Student: What surface does this minibinder cover on its target, a stress protein from Pseudomonadota?

Target sequence: MLQHYVFIKYQDHTPADHIDTFIEKMQALKDRIEEIKTLHIGRDELKEARSWDLILDMQFASIEDLRRYQVHPEHQAIMAFNDPHVADVGAIDFGQ

Starting binder: SAQYKALSGEETERAIAAIYRVSDAMRRLAEYGARNGSRRRARRMLRRVERMFRRLKRRFPGLEFSFLRADLRRLERRYGRQ

Tutor: Mostly a helical face, running from the target's Glu64, Arg67 and Arg68 past Val71 and Pro73 to Ala80 and Asp83, with Asp88 and Val89 on a nearby strand. All structures and outcomes here are model predictions, so experiments might show something different.

Student: Take Y4F+K5R+E64L. In the binder's loops, Tyr4 rests on the target's Pro73, Gln76, Ala77 and Ala80, and Lys5 grazes Pro73. The binder's Glu64 hydrogen-bonds to target Gln76 through its backbone and lies near Asp83. What happens?

Tutor: This variant is predicted to bind far more tightly and becomes the working design. Phe4 and Arg5 keep the old contacts, while Leu64 retains the backbone bond and packs against target Met79 and Ala80. Trading charge repulsion for nonpolar packing plausibly helps, though no change is isolated.

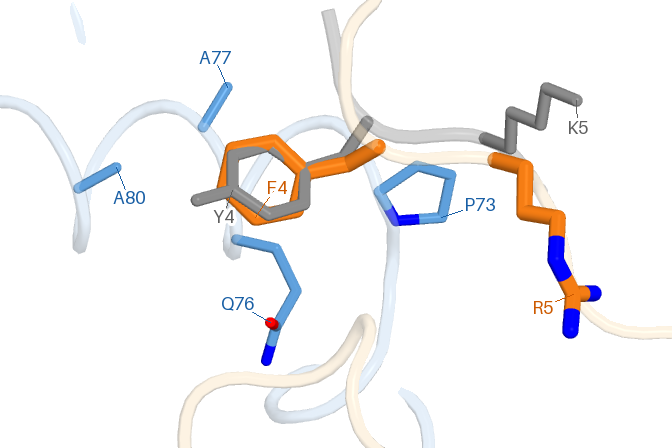
Close-up of Y4F+K5R by target Pro73, Gln76, Ala77 and Ala80, with old side chains gray, new ones orange and target residues blue. Dashes in these pictures mark polar contacts in a single prediction; the description keeps to bonds found in a majority of the models.

Student: And R5V+L63Q+F67R? Arg5 skims the target's Pro73, Leu63 lies against Val71 and Gln76, and Phe67, in the binder's third helix, leans on Gln70.

Tutor: It underperforms badly in silico. Val5 still skims Pro73, Gln63 touches Val71 and hydrogen-bonds to its backbone, and the binder's new Arg67 leaves Gln70 to bond with target His4. These polar contacts seem a poor exchange for hydrophobic packing.

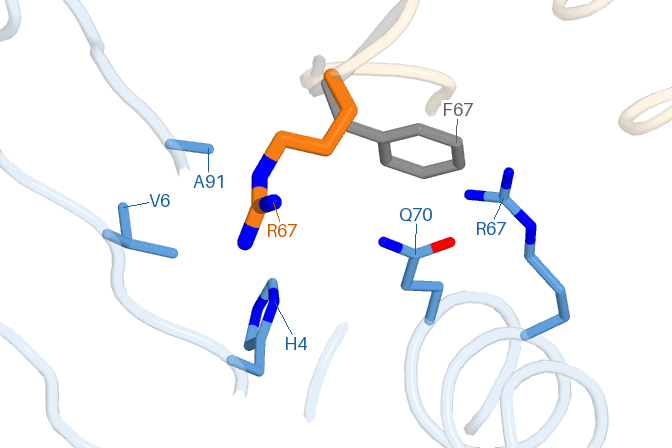
F67R with target His4, Val6, Arg67, Gln70 and Ala91.

Student: What about T12E, in the binder's first helix? Thr12 only brushes the target's Arg68 and Val71.

Tutor: Predicted binding is tighter, so Glu12 joins the working design. It lies along Arg68 and forms a salt bridge with it, suggesting that its length and negative charge both suit this spot.

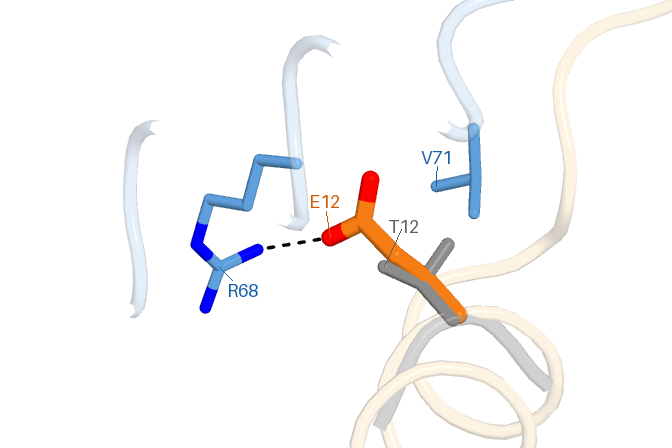
T12E with target Arg68 and Val71.

Student: S38A changes a binder loop residue with no lasting target contact. Does it matter?

Tutor: The variant is predicted to bind about equally well. Ala38 is also clear of the target, which probably explains why. Ser38 stays.

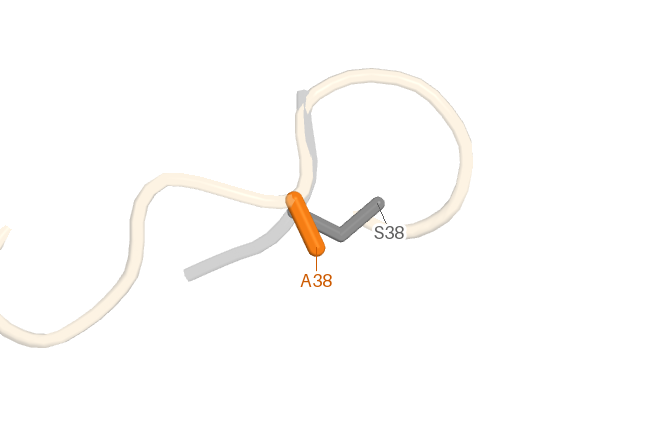
S38A, with no target residue close enough to draw.

Student: How does E12T+L64N fare? Glu12 pairs with the target's Arg68, and Leu64 covers Met79 and Ala80.

Tutor: It is predicted to weaken binding greatly. Thr12 loses the salt bridge, and Asn64 swaps its packing for a hydrogen bond to target Asp83. Binder Leu7 also leaves target Val71, and binder Ser23 loses its bond to target Arg67. The new bond apparently cannot cover these losses.

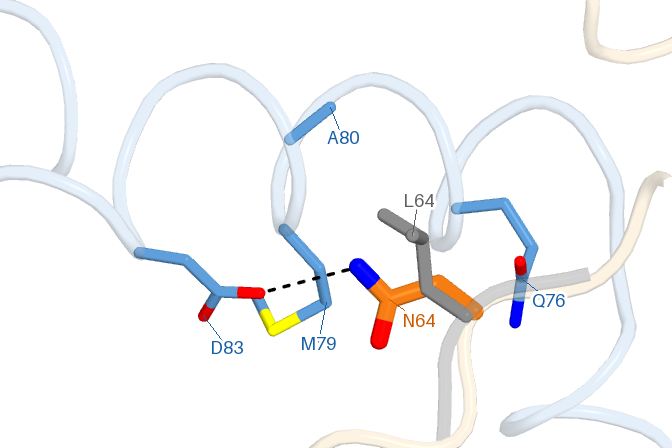
L64N with target Gln76, Met79, Ala80 and Asp83.

Student: Then E13Q+R73A? The binder's Glu13 also forms a salt bridge with target Arg68, while its Arg73 just reaches target Ala87.

Tutor: Predicted binding hardly moves, and the working design stands. Neither new residue holds a contact, and Ser23's bond goes too. Perhaps Glu13 is dispensable while Glu12 engages the same arginine.

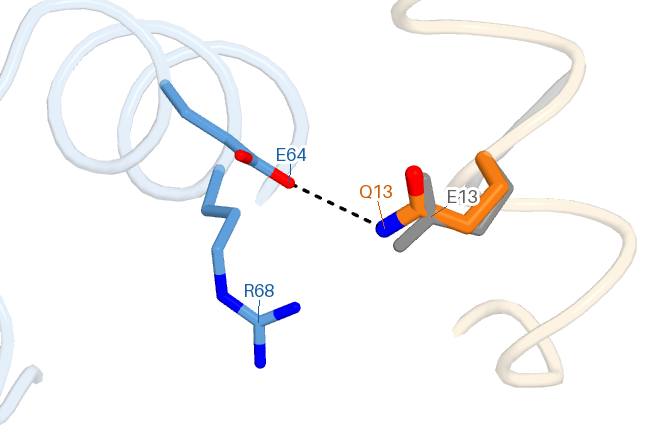
E13Q with target Glu64 and Arg68.

Student: Consider F4Y+E12W. Phe4 sits on the target patch from Pro73 to Ala80, and Glu12 on Arg68.

Tutor: That pair is predicted to bind much more weakly. Trp12 settles on target Val71, His72 and Pro73, Tyr4 only grazes Pro73, and Leu7 loses Val71. Tyrosine fitted this patch in the starting binder, so its hydroxyl alone is an unlikely explanation; the bulky tryptophan may displace the loop.

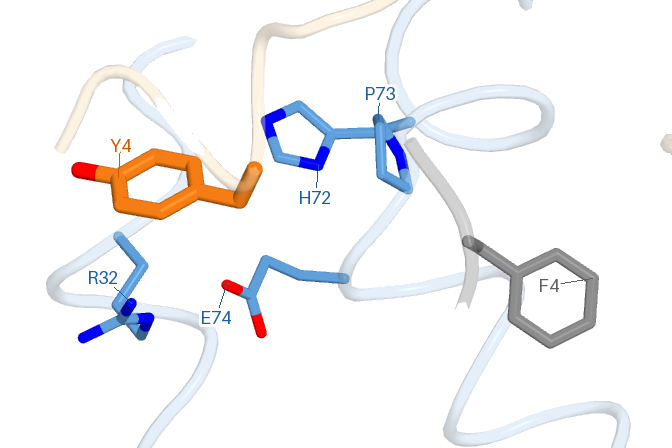
F4Y with target Arg32, His72, Pro73 and Glu74, the old binder laid onto the new pose.

Student: What of E12K+E13D+R77H? Both glutamates pair with target Arg68, and the binder's Arg77 brushes target Asp88.

Tutor: The variant underperforms in silico. Lys12 merely skims target Val71, Asp13 and His77 make no stable contact, and Leu7 slips off Val71. Losing both salt bridges and putting a positive charge near Arg68 is the likely cost.

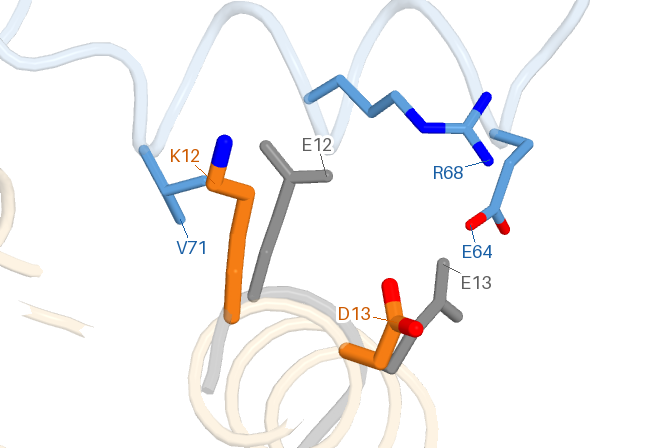
E12K+E13D with target Glu64, Arg68 and Val71.

Student: And E13R+L64N, where Glu13 meets the target's Arg68 and Leu64 its Met79 and Ala80?

Tutor: Predicted binding is far worse. Arg13 finds no partner. Asn64 bonds to target Asp83 and touches Met79, but leaves Ala80. Both asparagine variants fall steeply, which points toward leucine's packing, although Arg13 could also be repelled by Arg68.

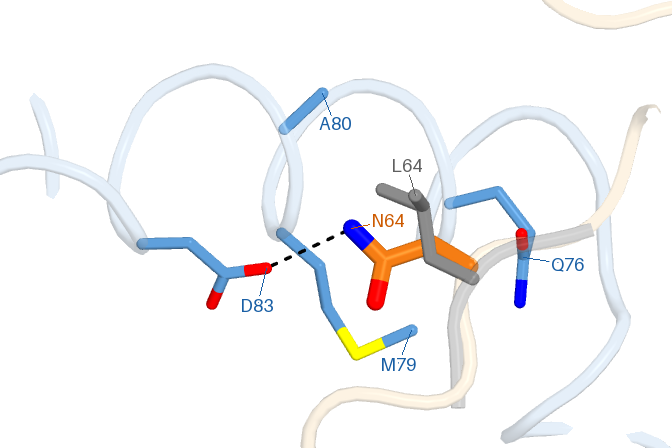
L64N with target Gln76, Met79, Ala80 and Asp83.

Student: What does E13H do alone, replacing that partner of target Arg68?

Tutor: It performs about the same in silico and is not kept. His13 has no lasting contact, so this second salt bridge evidently adds little.

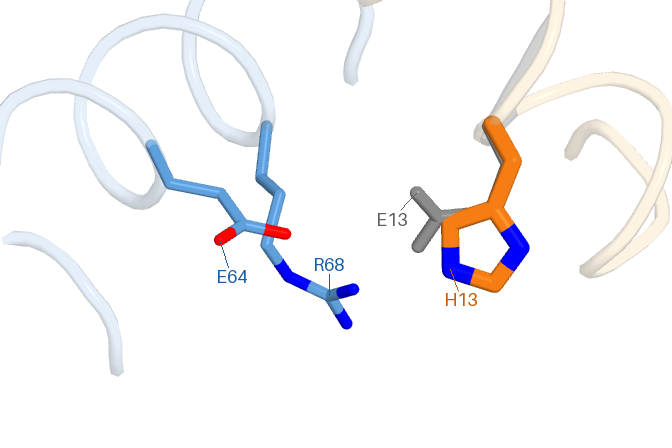
E13H with target Glu64 and Arg68.

Student: How about F4M+F67L+R77L? Phe4 covers the target's Pro73 patch, Phe67 its Gln70, and Arg77 lightly touches its Asp88.

Tutor: These changes are predicted to weaken binding sharply. Met4 only skims Pro73 and Gln76, Leu67 shifts to target Val89, and Leu77 touches nothing consistently. Hydrophobicity alone seems insufficient; the flat rings may supply the fit.

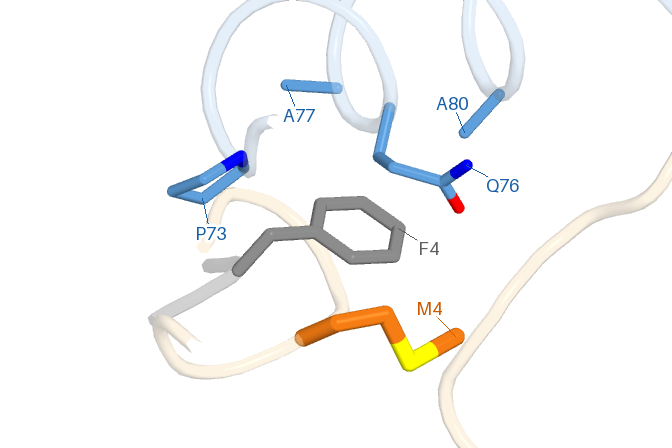
F4M with target Pro73, Gln76, Ala77 and Ala80.

Student: E12D keeps the charge of the residue paired with target Arg68. What follows?

Tutor: It is predicted to bind more weakly. Asp12 loses Arg68 and just grazes target Val71, while the binder's Phe4 and Leu7 lose Pro73 and Val71, respectively. Being one carbon shorter, aspartate probably lacks the reach.

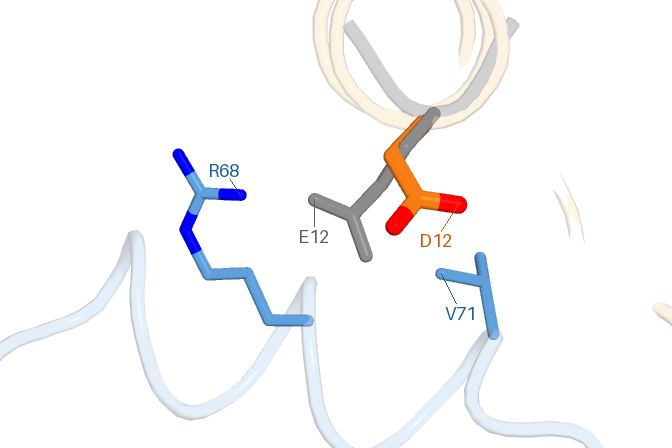
E12D with target Arg68 and Val71.

Student: Take L7I+I16M+L63R. Leu7 rests on the target's Val71, Ile16 on its Arg67 and Arg68, and Leu63 on its Gln76.

Tutor: In silico, it underperforms by a wide margin. Ile7 loses contact, Met16 keeps both arginines, and Arg63 keeps Gln76 while bonding to Val71's backbone. Phe4 also loses Pro73, and Glu12 its packing on Arg68. Disturbed packing around Val71 may be responsible, but the changes cannot be separated.

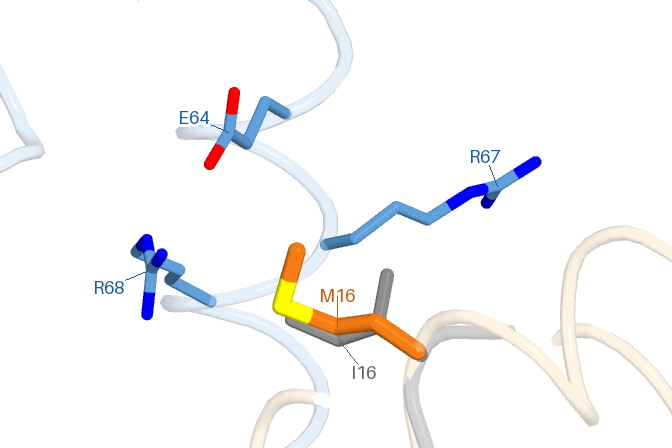
I16M with target Glu64, Arg67 and Arg68.

Student: And F4E+L7P+E12S? Those residues meet the target's Pro73 patch, Val71 and Arg68, respectively.

Tutor: The variant is predicted to bind worse. Glu4 and Ser12 lose contact, and Pro7 only brushes Val71 and Pro73, although binder Ile16 gains Val71. A charge probably suits that largely nonpolar patch poorly. The contacts don't explain why the drop isn't steeper.

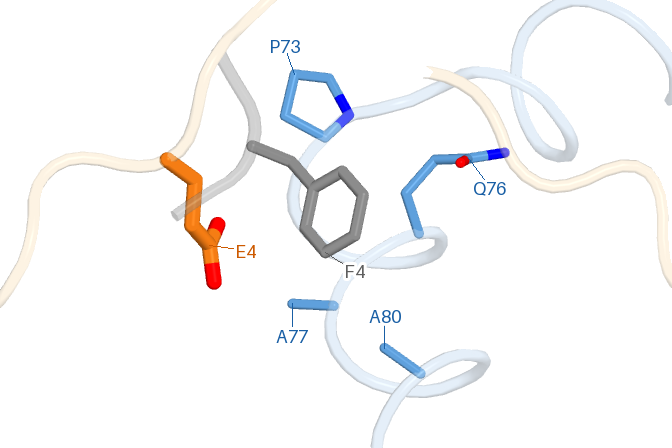
F4E with target Pro73, Gln76, Ala77 and Ala80.

Student: What about R5Q+F67L, with Arg5 grazing target Pro73 and Phe67 against target Gln70?

Tutor: Predicted binding becomes much weaker. Gln5 grazes Pro73 just as before, while Leu67 again moves to Val89. That implicates the lost ring, though a contribution from Arg5 cannot be excluded.

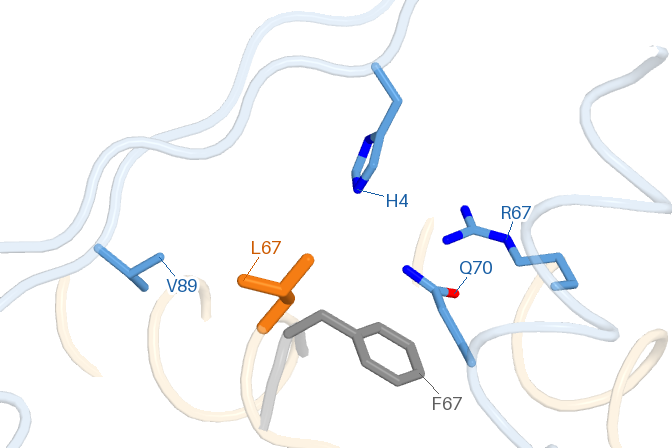
F67L with target His4, Arg67, Gln70 and Val89.

Student: F4Y+L7V+E12D makes conservative swaps at the contacts with the target's Pro73 patch, Val71 and Arg68. How does it fare?

Tutor: It underperforms the working design in silico. Tyr4 and Val7 come away from the target, and Asp12 rests on Val71 without a salt bridge. Since E12D alone loosens this loop, it may account for much of the loss.

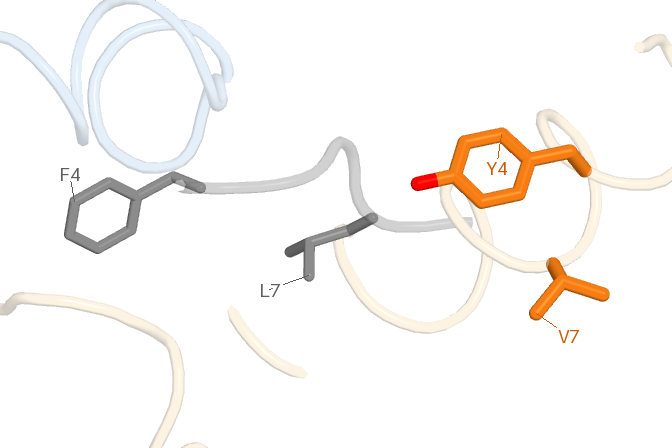
F4Y+L7V, the old binder laid onto the new pose, with no target residue close enough to draw.

Student: And Y20D+R74Q? The binder's Tyr20 lies on target Ile63 and Arg67 and bonds to the backbone of target Glu64. Its Arg74 forms a salt bridge with target Asp88 and bonds to Val89's backbone.

Tutor: The pair is predicted to strengthen binding, and both enter the working design. Asp20 forms a salt bridge with target Arg67, while Gln74 barely reaches Asp88. The new charge pair may outweigh the lost contacts, but neither change is tested alone.

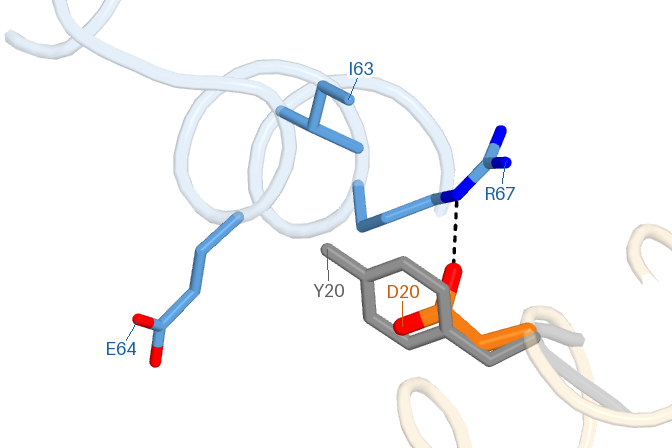
Y20D with target Ile63, Glu64 and Arg67.

Student: What of F4I+I16M+R69P? Phe4 covers the target's Pro73 patch, Ile16 meets its Arg67 and Arg68, and Arg69, in the binder's third helix, has no regular contact.

Tutor: It is predicted to bind far worse. Ile4 only skims Pro73, Met16 adds target Glu64, and Pro69 stays clear. Glu12's packing shifts from Arg68 to Val71, Glu13 pairs with Arg68 but nears the like-charged Glu64, and binder Ser66 loses its bond to target Asp83. The missing ring and a helix-disrupting proline are both plausible causes.

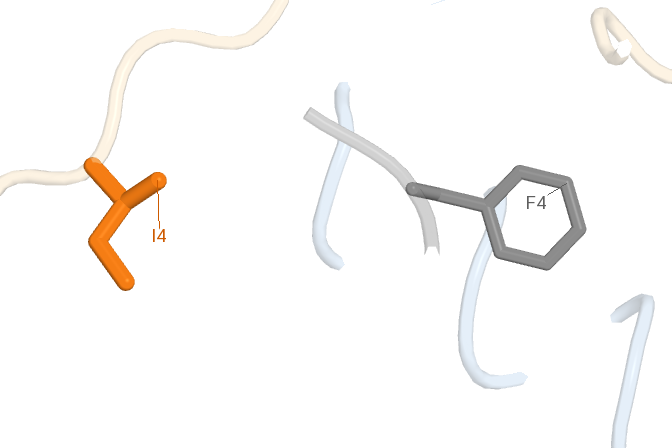
F4I, the old binder laid onto the new pose, with no target residue close enough to draw.

Student: Which design comes out best overall?

Tutor: The one carrying Y4F+K5R+T12E+Y20D+E64L+R74Q. It has a confidently modelled interface and is predicted to bind far better than the start.

Final binder: SAQFRALSGEEEERAIAAIDRVSDAMRRLAEYGARNGSRRRARRMLRRVERMFRRLKRRFPGLLFSFLRADLRQLERRYGRQ

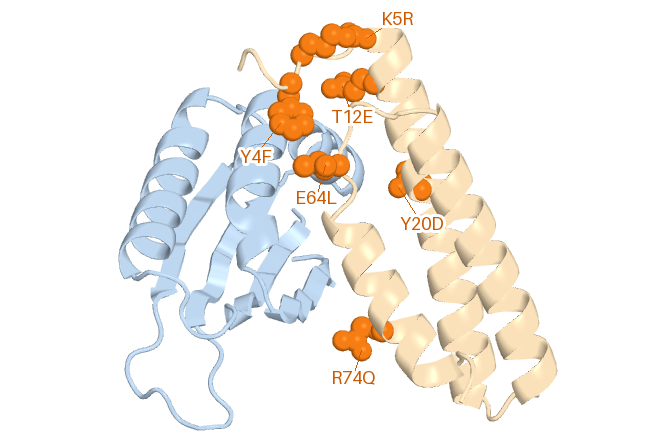
The whole final complex, target pale blue and binder pale orange, with side chains that differ from the start as orange spheres.

Student: So what does this target want from a binder?

Tutor: The predictions favor acidic partners for its two arginines: glutamate at binder position 12 for Arg68, the best-isolated gain, and, less certainly, aspartate at 20 for Arg67. Binder Ile16 and Ile19 pack alongside.

Elsewhere they favor shaped, nonpolar side chains: Phe4 on the target's Pro73 patch, Leu7 and Leu63 around Val71, Leu64 on Met79 and Ala80, and Phe67 on Gln70. Binder Ser66 adds a hydrogen bond to target Asp83. Most of these preferences rest on combined changes.

Binder positions 13 and 38 tolerate the neutral swaps tried. The predictions argue against shortening Glu12 or reversing its charge, replacing the rings at 4 and 67, or giving up leucine packing at 63 and 64 for extra hydrogen bonds.